# Mutating a minibinder against a winged helix-turn-helix protein

The target is a winged helix-turn-helix domain-containing protein from Oscillatoriophycideae.

Target sequence: MPKQAFIAPHLSTEELKEKYRKAKDSVEARRWHFLWKVANGWTVKNSAIAVGISNSYGWKILKSYNGKGIEGVNNEKKERQEHSRGFIPLLNDEQFQKLTKVIKKKSPDGGLWTGPKVARWIEKETGRKKVWNQRGWDYLKKLKYSWQKPRPKHRKGDSIAG

Starting binder: SDDEIEELMNKLIMMQQIEDIEKFKPLFKEYLELFKKIKHEVDKELKDLQKEMIEELREYWEDYGDEELEEMFKEFDKEIQ

All structures and outcomes here are computed rather than measured, with each effect resting on how well the two chains are predicted to fit.

## Round 1: I13V/E19P

Let's talk about I13V/E19P, which is predicted to help binding. In binder helix 1, the smaller Val13 keeps the target's Trp59 but gives up Phe6 and Lys63. In the following loop, Glu19 touches target Asn133, whereas Pro19 rests against Pro89, Leu90, Leu91 and Asn92, a largely nonpolar stretch that plausibly suits its ring. The binder shifts, bringing its Tyr60 to target Ile88 and Pro89. This pair becomes the reference, the design that subsequent mutations build on.

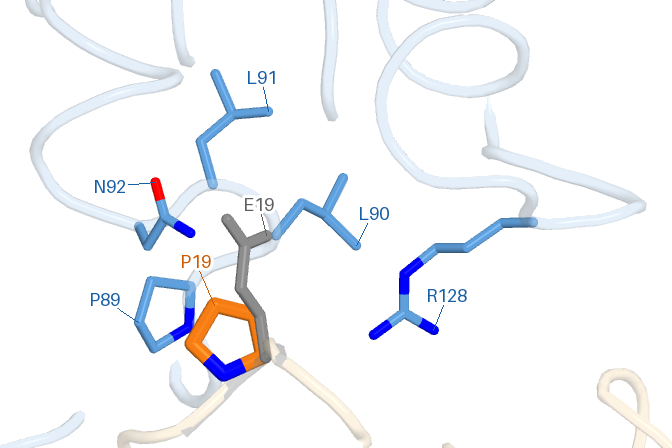
E19P near target Pro89, Leu90, Leu91 and Asn92, with the old binder overlaid on the new pose (old side chain gray, new orange, target residues blue). These views use one predicted model apiece and draw its polar contacts as dashes; the text follows the consensus of the predictions, so the two can differ.

## Round 2: E6R/L49V/E56R

For E6R/L49V/E56R, the predicted effect on binding is strongly unfavorable. In the reference, binder Glu6 hydrogen-bonds to the backbone of target Val44 and Lys45, Leu49 contacts target Trp59 and Lys60, and Glu56 forms a salt bridge with target Lys63. The variant cannot be placed reliably. Reversing two negative charges beside lysines is a likely cause.

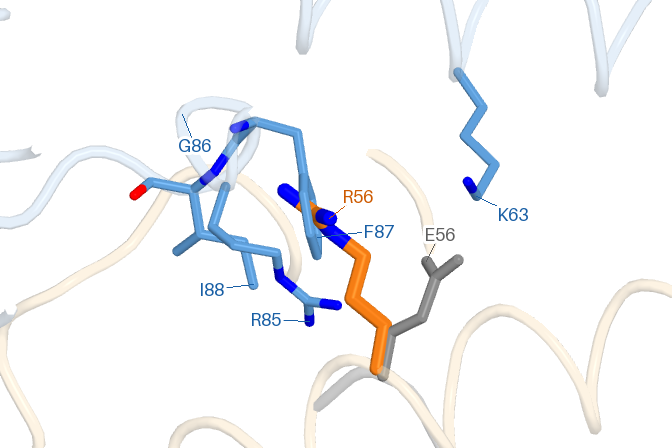
E56R near target Lys63, Arg85 and Phe87, overlaid on the reference pose.

## Round 3: D2E/E6A/N10F

The D2E/E6A/N10F variant has much weaker predicted binding than the reference, and no dependable pose. All three positions lie in binder helix 1, where Asp2 pairs with target Lys45 while Glu6 and Asn10 hydrogen-bond to the target backbone. Alanine and phenylalanine side chains cannot make those bonds, which may explain the loss.

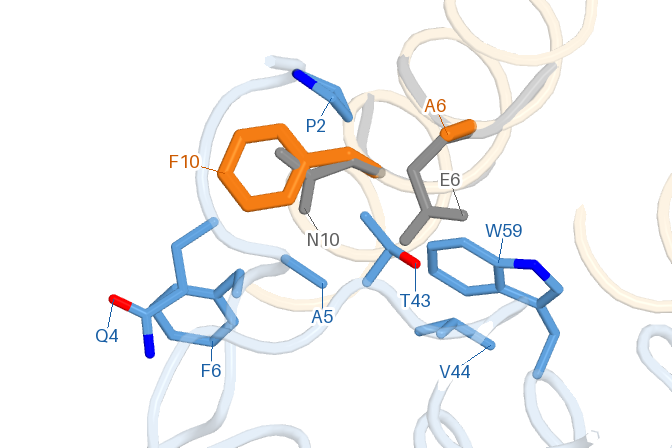
E6A and N10F near target Ala5, Phe6, Val44 and Trp59, overlaid on the reference pose.

## Round 4: Q16S/Q17T/L49V

Q16S/Q17T/L49V is expected to leave the binder holding on more tightly. In helix 1, Ser16 settles against target Lys63, which Gln16 only grazes. Thr17 keeps target Phe6 but lacks glutamine's bond to the Phe87 backbone. In helix 3, Val49 trades target Trp59 for Ser56, and nearby Glu52 gains a salt bridge to target Lys60. Smaller side chains may let the helices seat better, and all three carry forward.

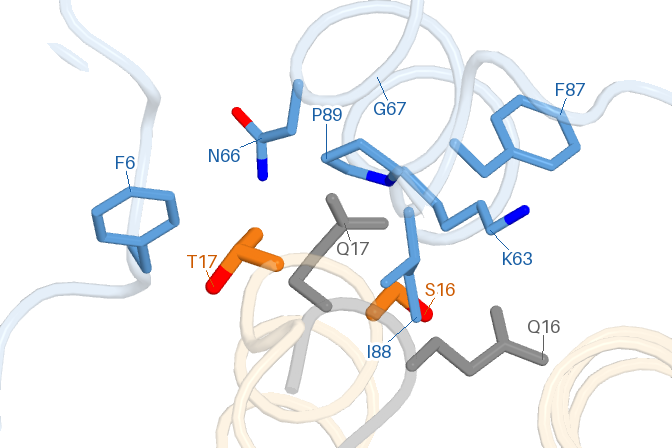
Q17T and Q16S with target Phe6, Lys63, Asn66 and Phe87.

## Round 5: E33A/V49F/D63E

Consider E33A/V49F/D63E, which leaves predicted binding about unchanged. Binder Phe49 reaches target Trp59 and Lys63, and Glu63 adds bonds to target Trp132 and Arg135. Position 33, in helix 2, has no lasting contact either way. Losses elsewhere, including binder Glu52's salt bridge, may cancel the gains. The reference stays.

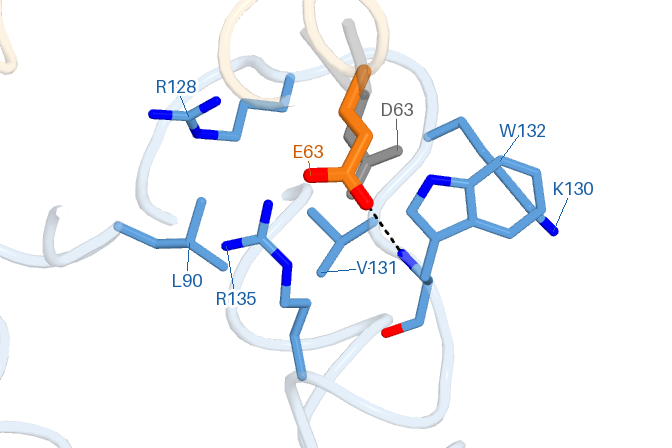
D63E with target Lys130, Trp132 and Arg135.

## Round 6: E45D/V49A/E52R

The computed effect of E45D/V49A/E52R is very unfavorable for binding, and the binder's placement becomes uncertain. Its Glu45 only skims target Ser56, but Val49 and Glu52 both engage target Lys60. Alanine offers less packing surface and arginine could repel that lysine, so either may contribute.

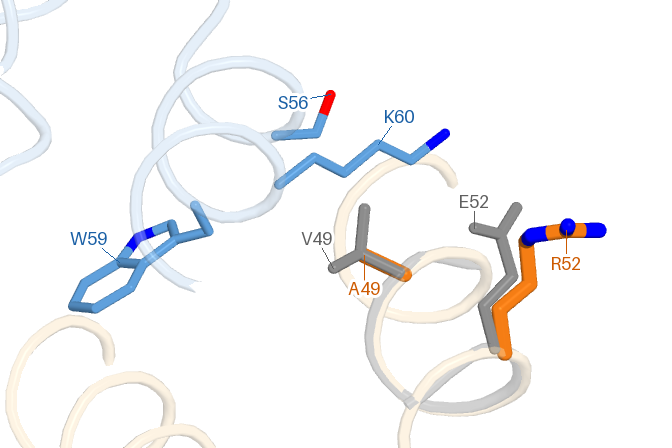
V49A and E52R near target Ser56, Trp59 and Lys60, overlaid on the reference pose.

## Round 7: V49F/M53T/M72L

With V49F/M53T/M72L, modelled binding is stronger than the reference's. Binder Phe49 spans target Trp59, Lys60 and Lys63, where valine meets Ser56 and Lys60. One turn along, Thr53 gives up methionine's contact with Trp59 and hydrogen-bonds to Lys63. Binder Leu72, in helix 4, makes no stable contact.

Since Phe49 brings no net gain in round 5, its ring may work best beside the smaller threonine, though no variant isolates that pairing. The trio becomes the reference.

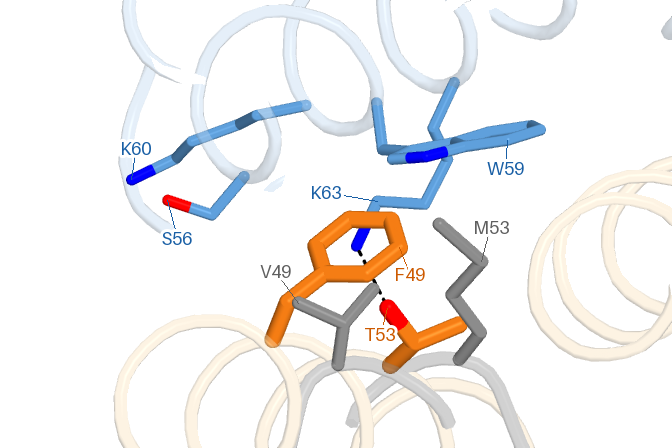
V49F and M53T with target Ser56, Trp59, Lys60 and Lys63.

## Round 8: P19K/E59Y/W61F

P19K/E59Y/W61F is predicted to bind about as tightly as the reference. Binder Lys19 and Phe61 lack their predecessors' contacts with target Arg128, and Tyr59 exchanges a salt bridge to target Arg85 for contact with Arg135. Binder Tyr60 and Asp63 form new bonds to Arg128, perhaps compensating. The mutations are not kept.

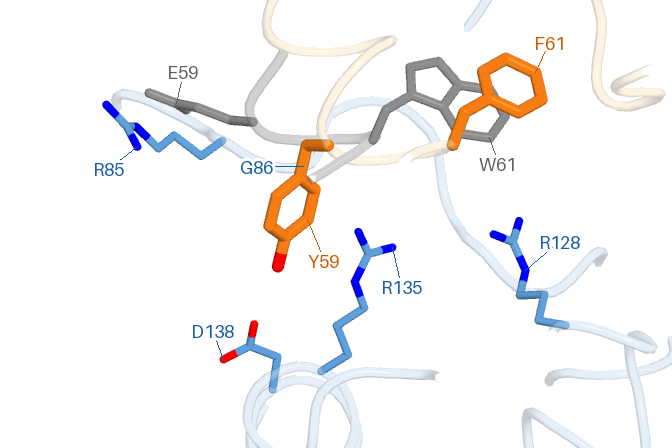
E59Y and W61F with target Arg85, Arg128 and Arg135.

## Round 9: P19L/E56Y/D63Y

Let's look at P19L/E56Y/D63Y, which badly hurts predicted binding. Binder Tyr56 lies against target Arg85 and Gly86, without glutamate's salt bridge to Lys63. Binder Tyr63 lets go of target Lys130 and Trp132, and Leu19 only brushes target Ile88 as the pose moves. Removing two acids that face a basic surface is plausibly costly.

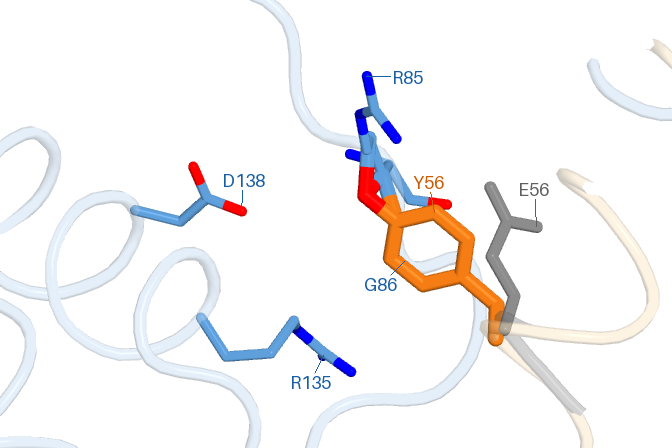
E56Y near target Arg85 and Gly86, with the old binder overlaid on the new pose.

## Round 10: V13L/E59I

For V13L/E59I, the predicted effect is unfavorable. Binder Leu13 meets the same target residues as valine: Trp59, Leu62 and Lys63. Its extra bulk may nudge helix 1, since binder Asn10 loses contact with Trp59. On helix 3, Ile59 forfeits the salt bridge to target Arg85 and, unlike tyrosine in round 8, finds no new partner.

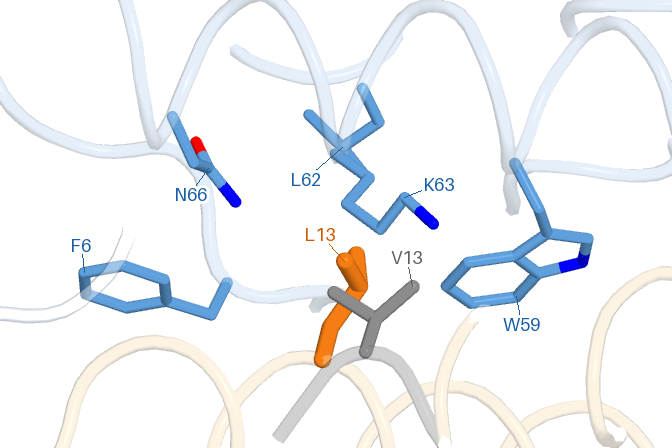
V13L with target Trp59, Leu62 and Lys63.

## Round 11: M15D/F49I/E59K

The M15D/F49I/E59K variant has far weaker computed binding than the reference, with no trustworthy pose. Binder Met15 scarcely reaches target Ile88, so the other mutations are easier to interpret. Isoleucine may not cover target Trp59 and its neighboring lysines as Phe49 does, and binder Lys59 puts a positive charge where glutamate pairs with target Arg85.

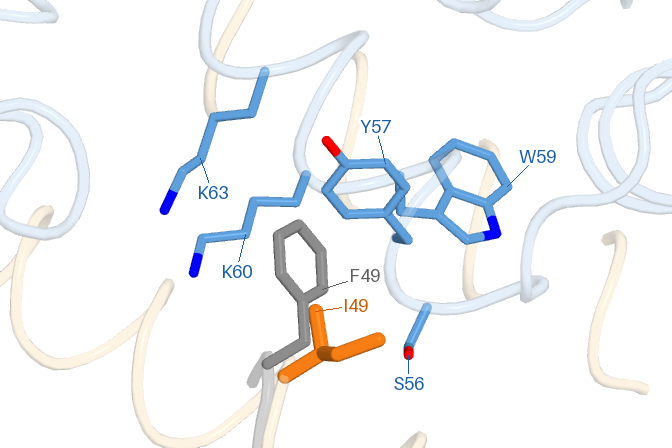
F49I near target Trp59, Lys60 and Lys63, overlaid on the reference pose.

## Round 12: V13I/L46I/Y60I

V13I/L46I/Y60I is expected to loosen binding greatly. Binder Ile60 still touches target Ile88 and Leu90, but lacks tyrosine's hydrogen bond to the Pro89 backbone and its packing against Arg128. Binder Ile13 and Thr53 both lose packing with target Lys63, while Ile46 keeps target Ser56. The missing tyrosine is a plausible cause, though position 13 may share the blame.

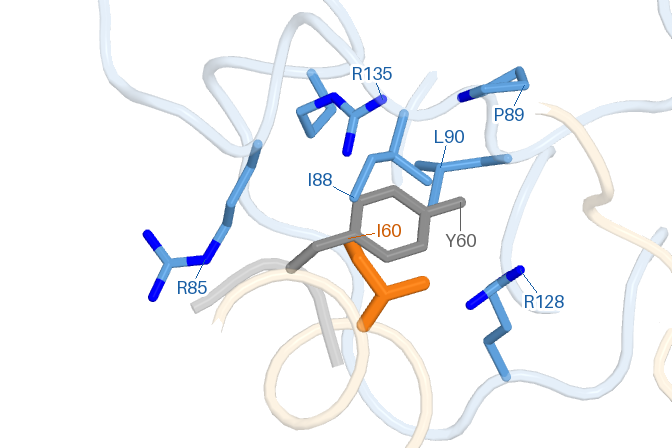
Y60I with target Ile88, Pro89, Leu90 and Arg128.

## Round 13: M15R/E52G/G65D

Take M15R/E52G/G65D, which sharply reduces predicted binding and leaves the pose unresolved. Binder Met15 and Gly65 sit at the interface's fringe, while Glu52 pairs with target Lys60. Gly52 removes that charge and may destabilize helix 3, and replacing Gly65 could strain the following loop.

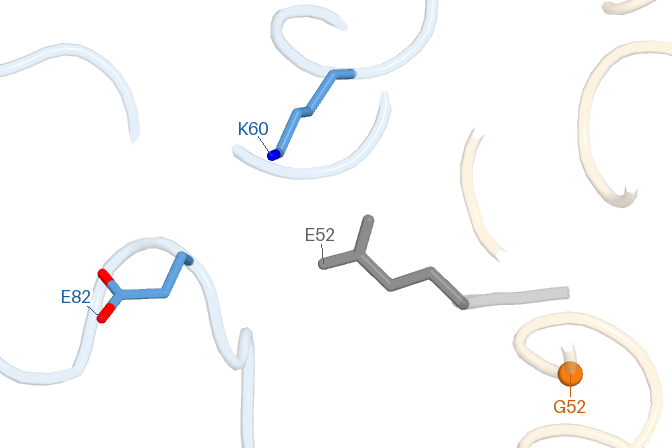
E52G near target Lys60 and Glu82, overlaid on the reference pose.

## Round 14: S16A/L46T/T53S

The modelled effect of S16A/L46T/T53S is highly unfavorable for binding. In the reference, binder Ser16 and Thr53 both touch target Lys63, and Leu46 touches target Ser56. Each mutation trims a contacting side chain, but without a reliable pose the contacts cannot explain so large a drop.

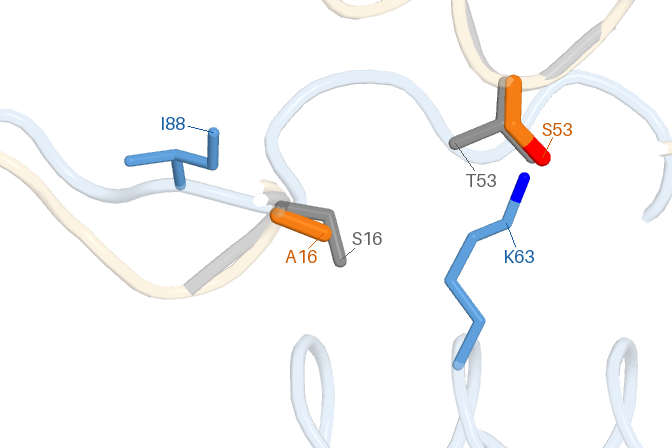
S16A and T53S near target Lys63 and Ile88, overlaid on the reference pose.

## Round 15: T53M/E59Y/D63E

With T53M/E59Y/D63E, predicted binding is much weaker than the reference's. Binder Tyr59 leaves target Arg85 and, along with Glu63, engages target Arg135. Meanwhile, target Lys63 loses both its hydrogen bond to binder position 53 and its packing with Phe49. E59Y and D63E each appear in earlier neutral variants, so suspicion falls on Met53, although the combination could matter.

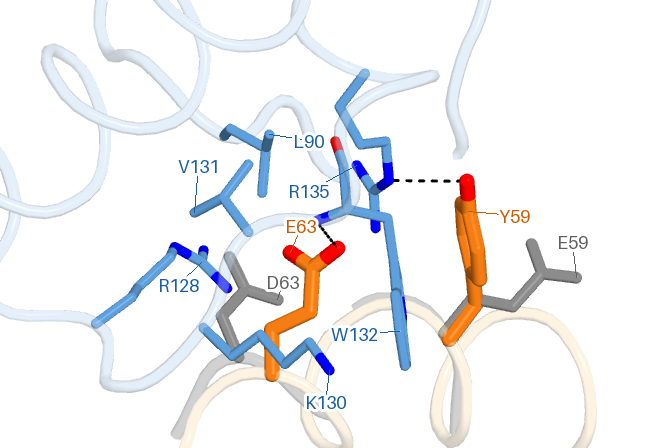
D63E and E59Y near target Lys130, Trp132 and Arg135, with the old binder overlaid on the new pose.

## Round 16: P19I/E45N/E56W

P19I/E45N/E56W is predicted to leave the binder less tightly bound. Its Trp56 spreads across target Gly86, Phe87 and Ile88, Ile19 finds target Ile88, Pro89 and Asn92, and Asn45 stays peripheral. Target Lys63 loses its salt bridge and its hydrogen bond to binder Thr53, and the added packing apparently cannot replace them.

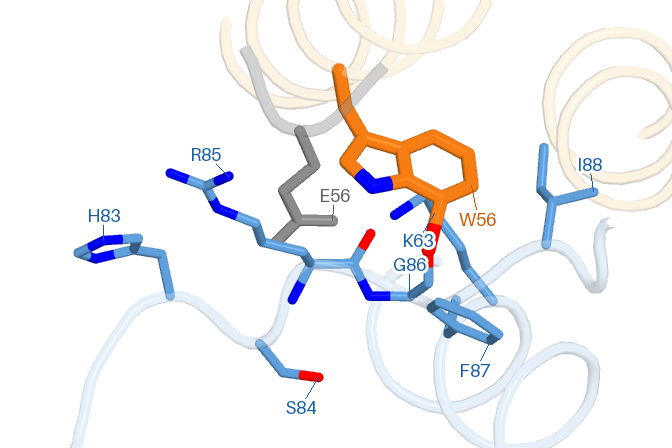
E56W with target Lys63, Gly86, Phe87 and Ile88.

## Round 17: E33A/D63E

Let's talk about E33A/D63E, which hardly changes predicted binding. Binder position 33 remains off the interface. Glu63 loses most of aspartate's contact with target Lys130 and Trp132, perhaps offset by binder Pro19 reaching target Leu91 and Asn92. The reference stays.

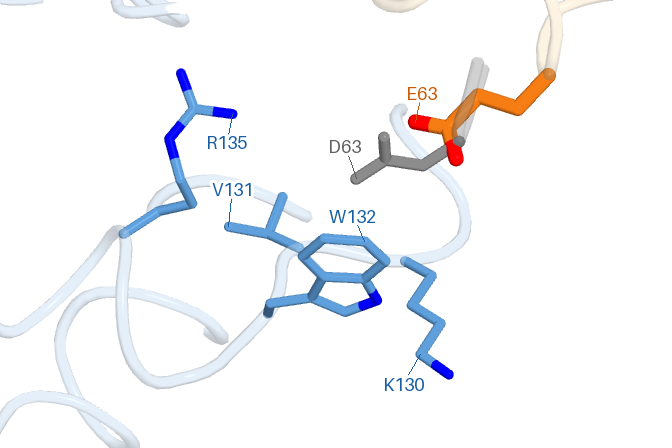
D63E with target Lys130, Val131, Trp132 and Arg135.

## What this target wants

The best design comes from round 7. It carries I13V/Q16S/Q17T/E19P/L49F/M53T/M72L and is predicted to bind far better than the start.

Final binder: SDDEIEELMNKLVMMSTIPDIEKFKPLFKEYLELFKKIKHEVDKELKDFQKETIEELREYWEDYGDEELEELFKEFDKEIQ

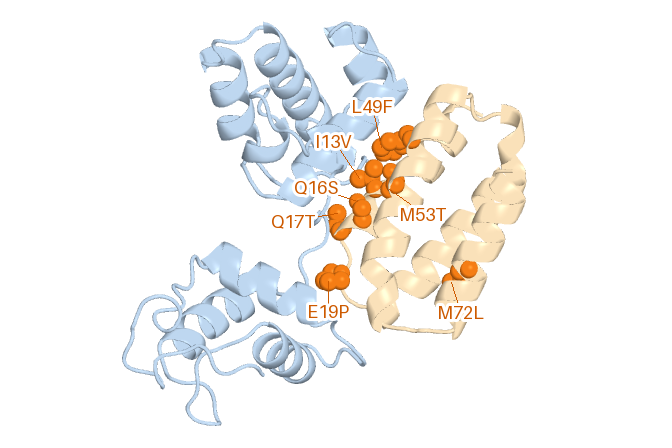
The final complex, with the target pale blue, the binder pale orange and side chains that differ from the start as orange spheres.

The predictions favor close packing around target Trp59 and Lys63, with compact binder residues at 13, 16 and 17, and an aromatic ring at 49 beside a hydrogen-bonding threonine at 53. They also favor keeping binder Glu6, Asn10 and Tyr60, whose side chains bond to the target backbone, and proline in the loop at 19. Acids at binder positions 2, 52, 56 and 59 complement target Lys45, Lys60, Lys63 and Arg85, although tyrosine at 59 is tolerated in one combination.

Because mutations come in groups, these preferences are inferences. They argue against reversing those charges, putting bulky aromatics at 56, enlarging Val13, or giving up the polar bonds to target Lys63 for more nonpolar contact.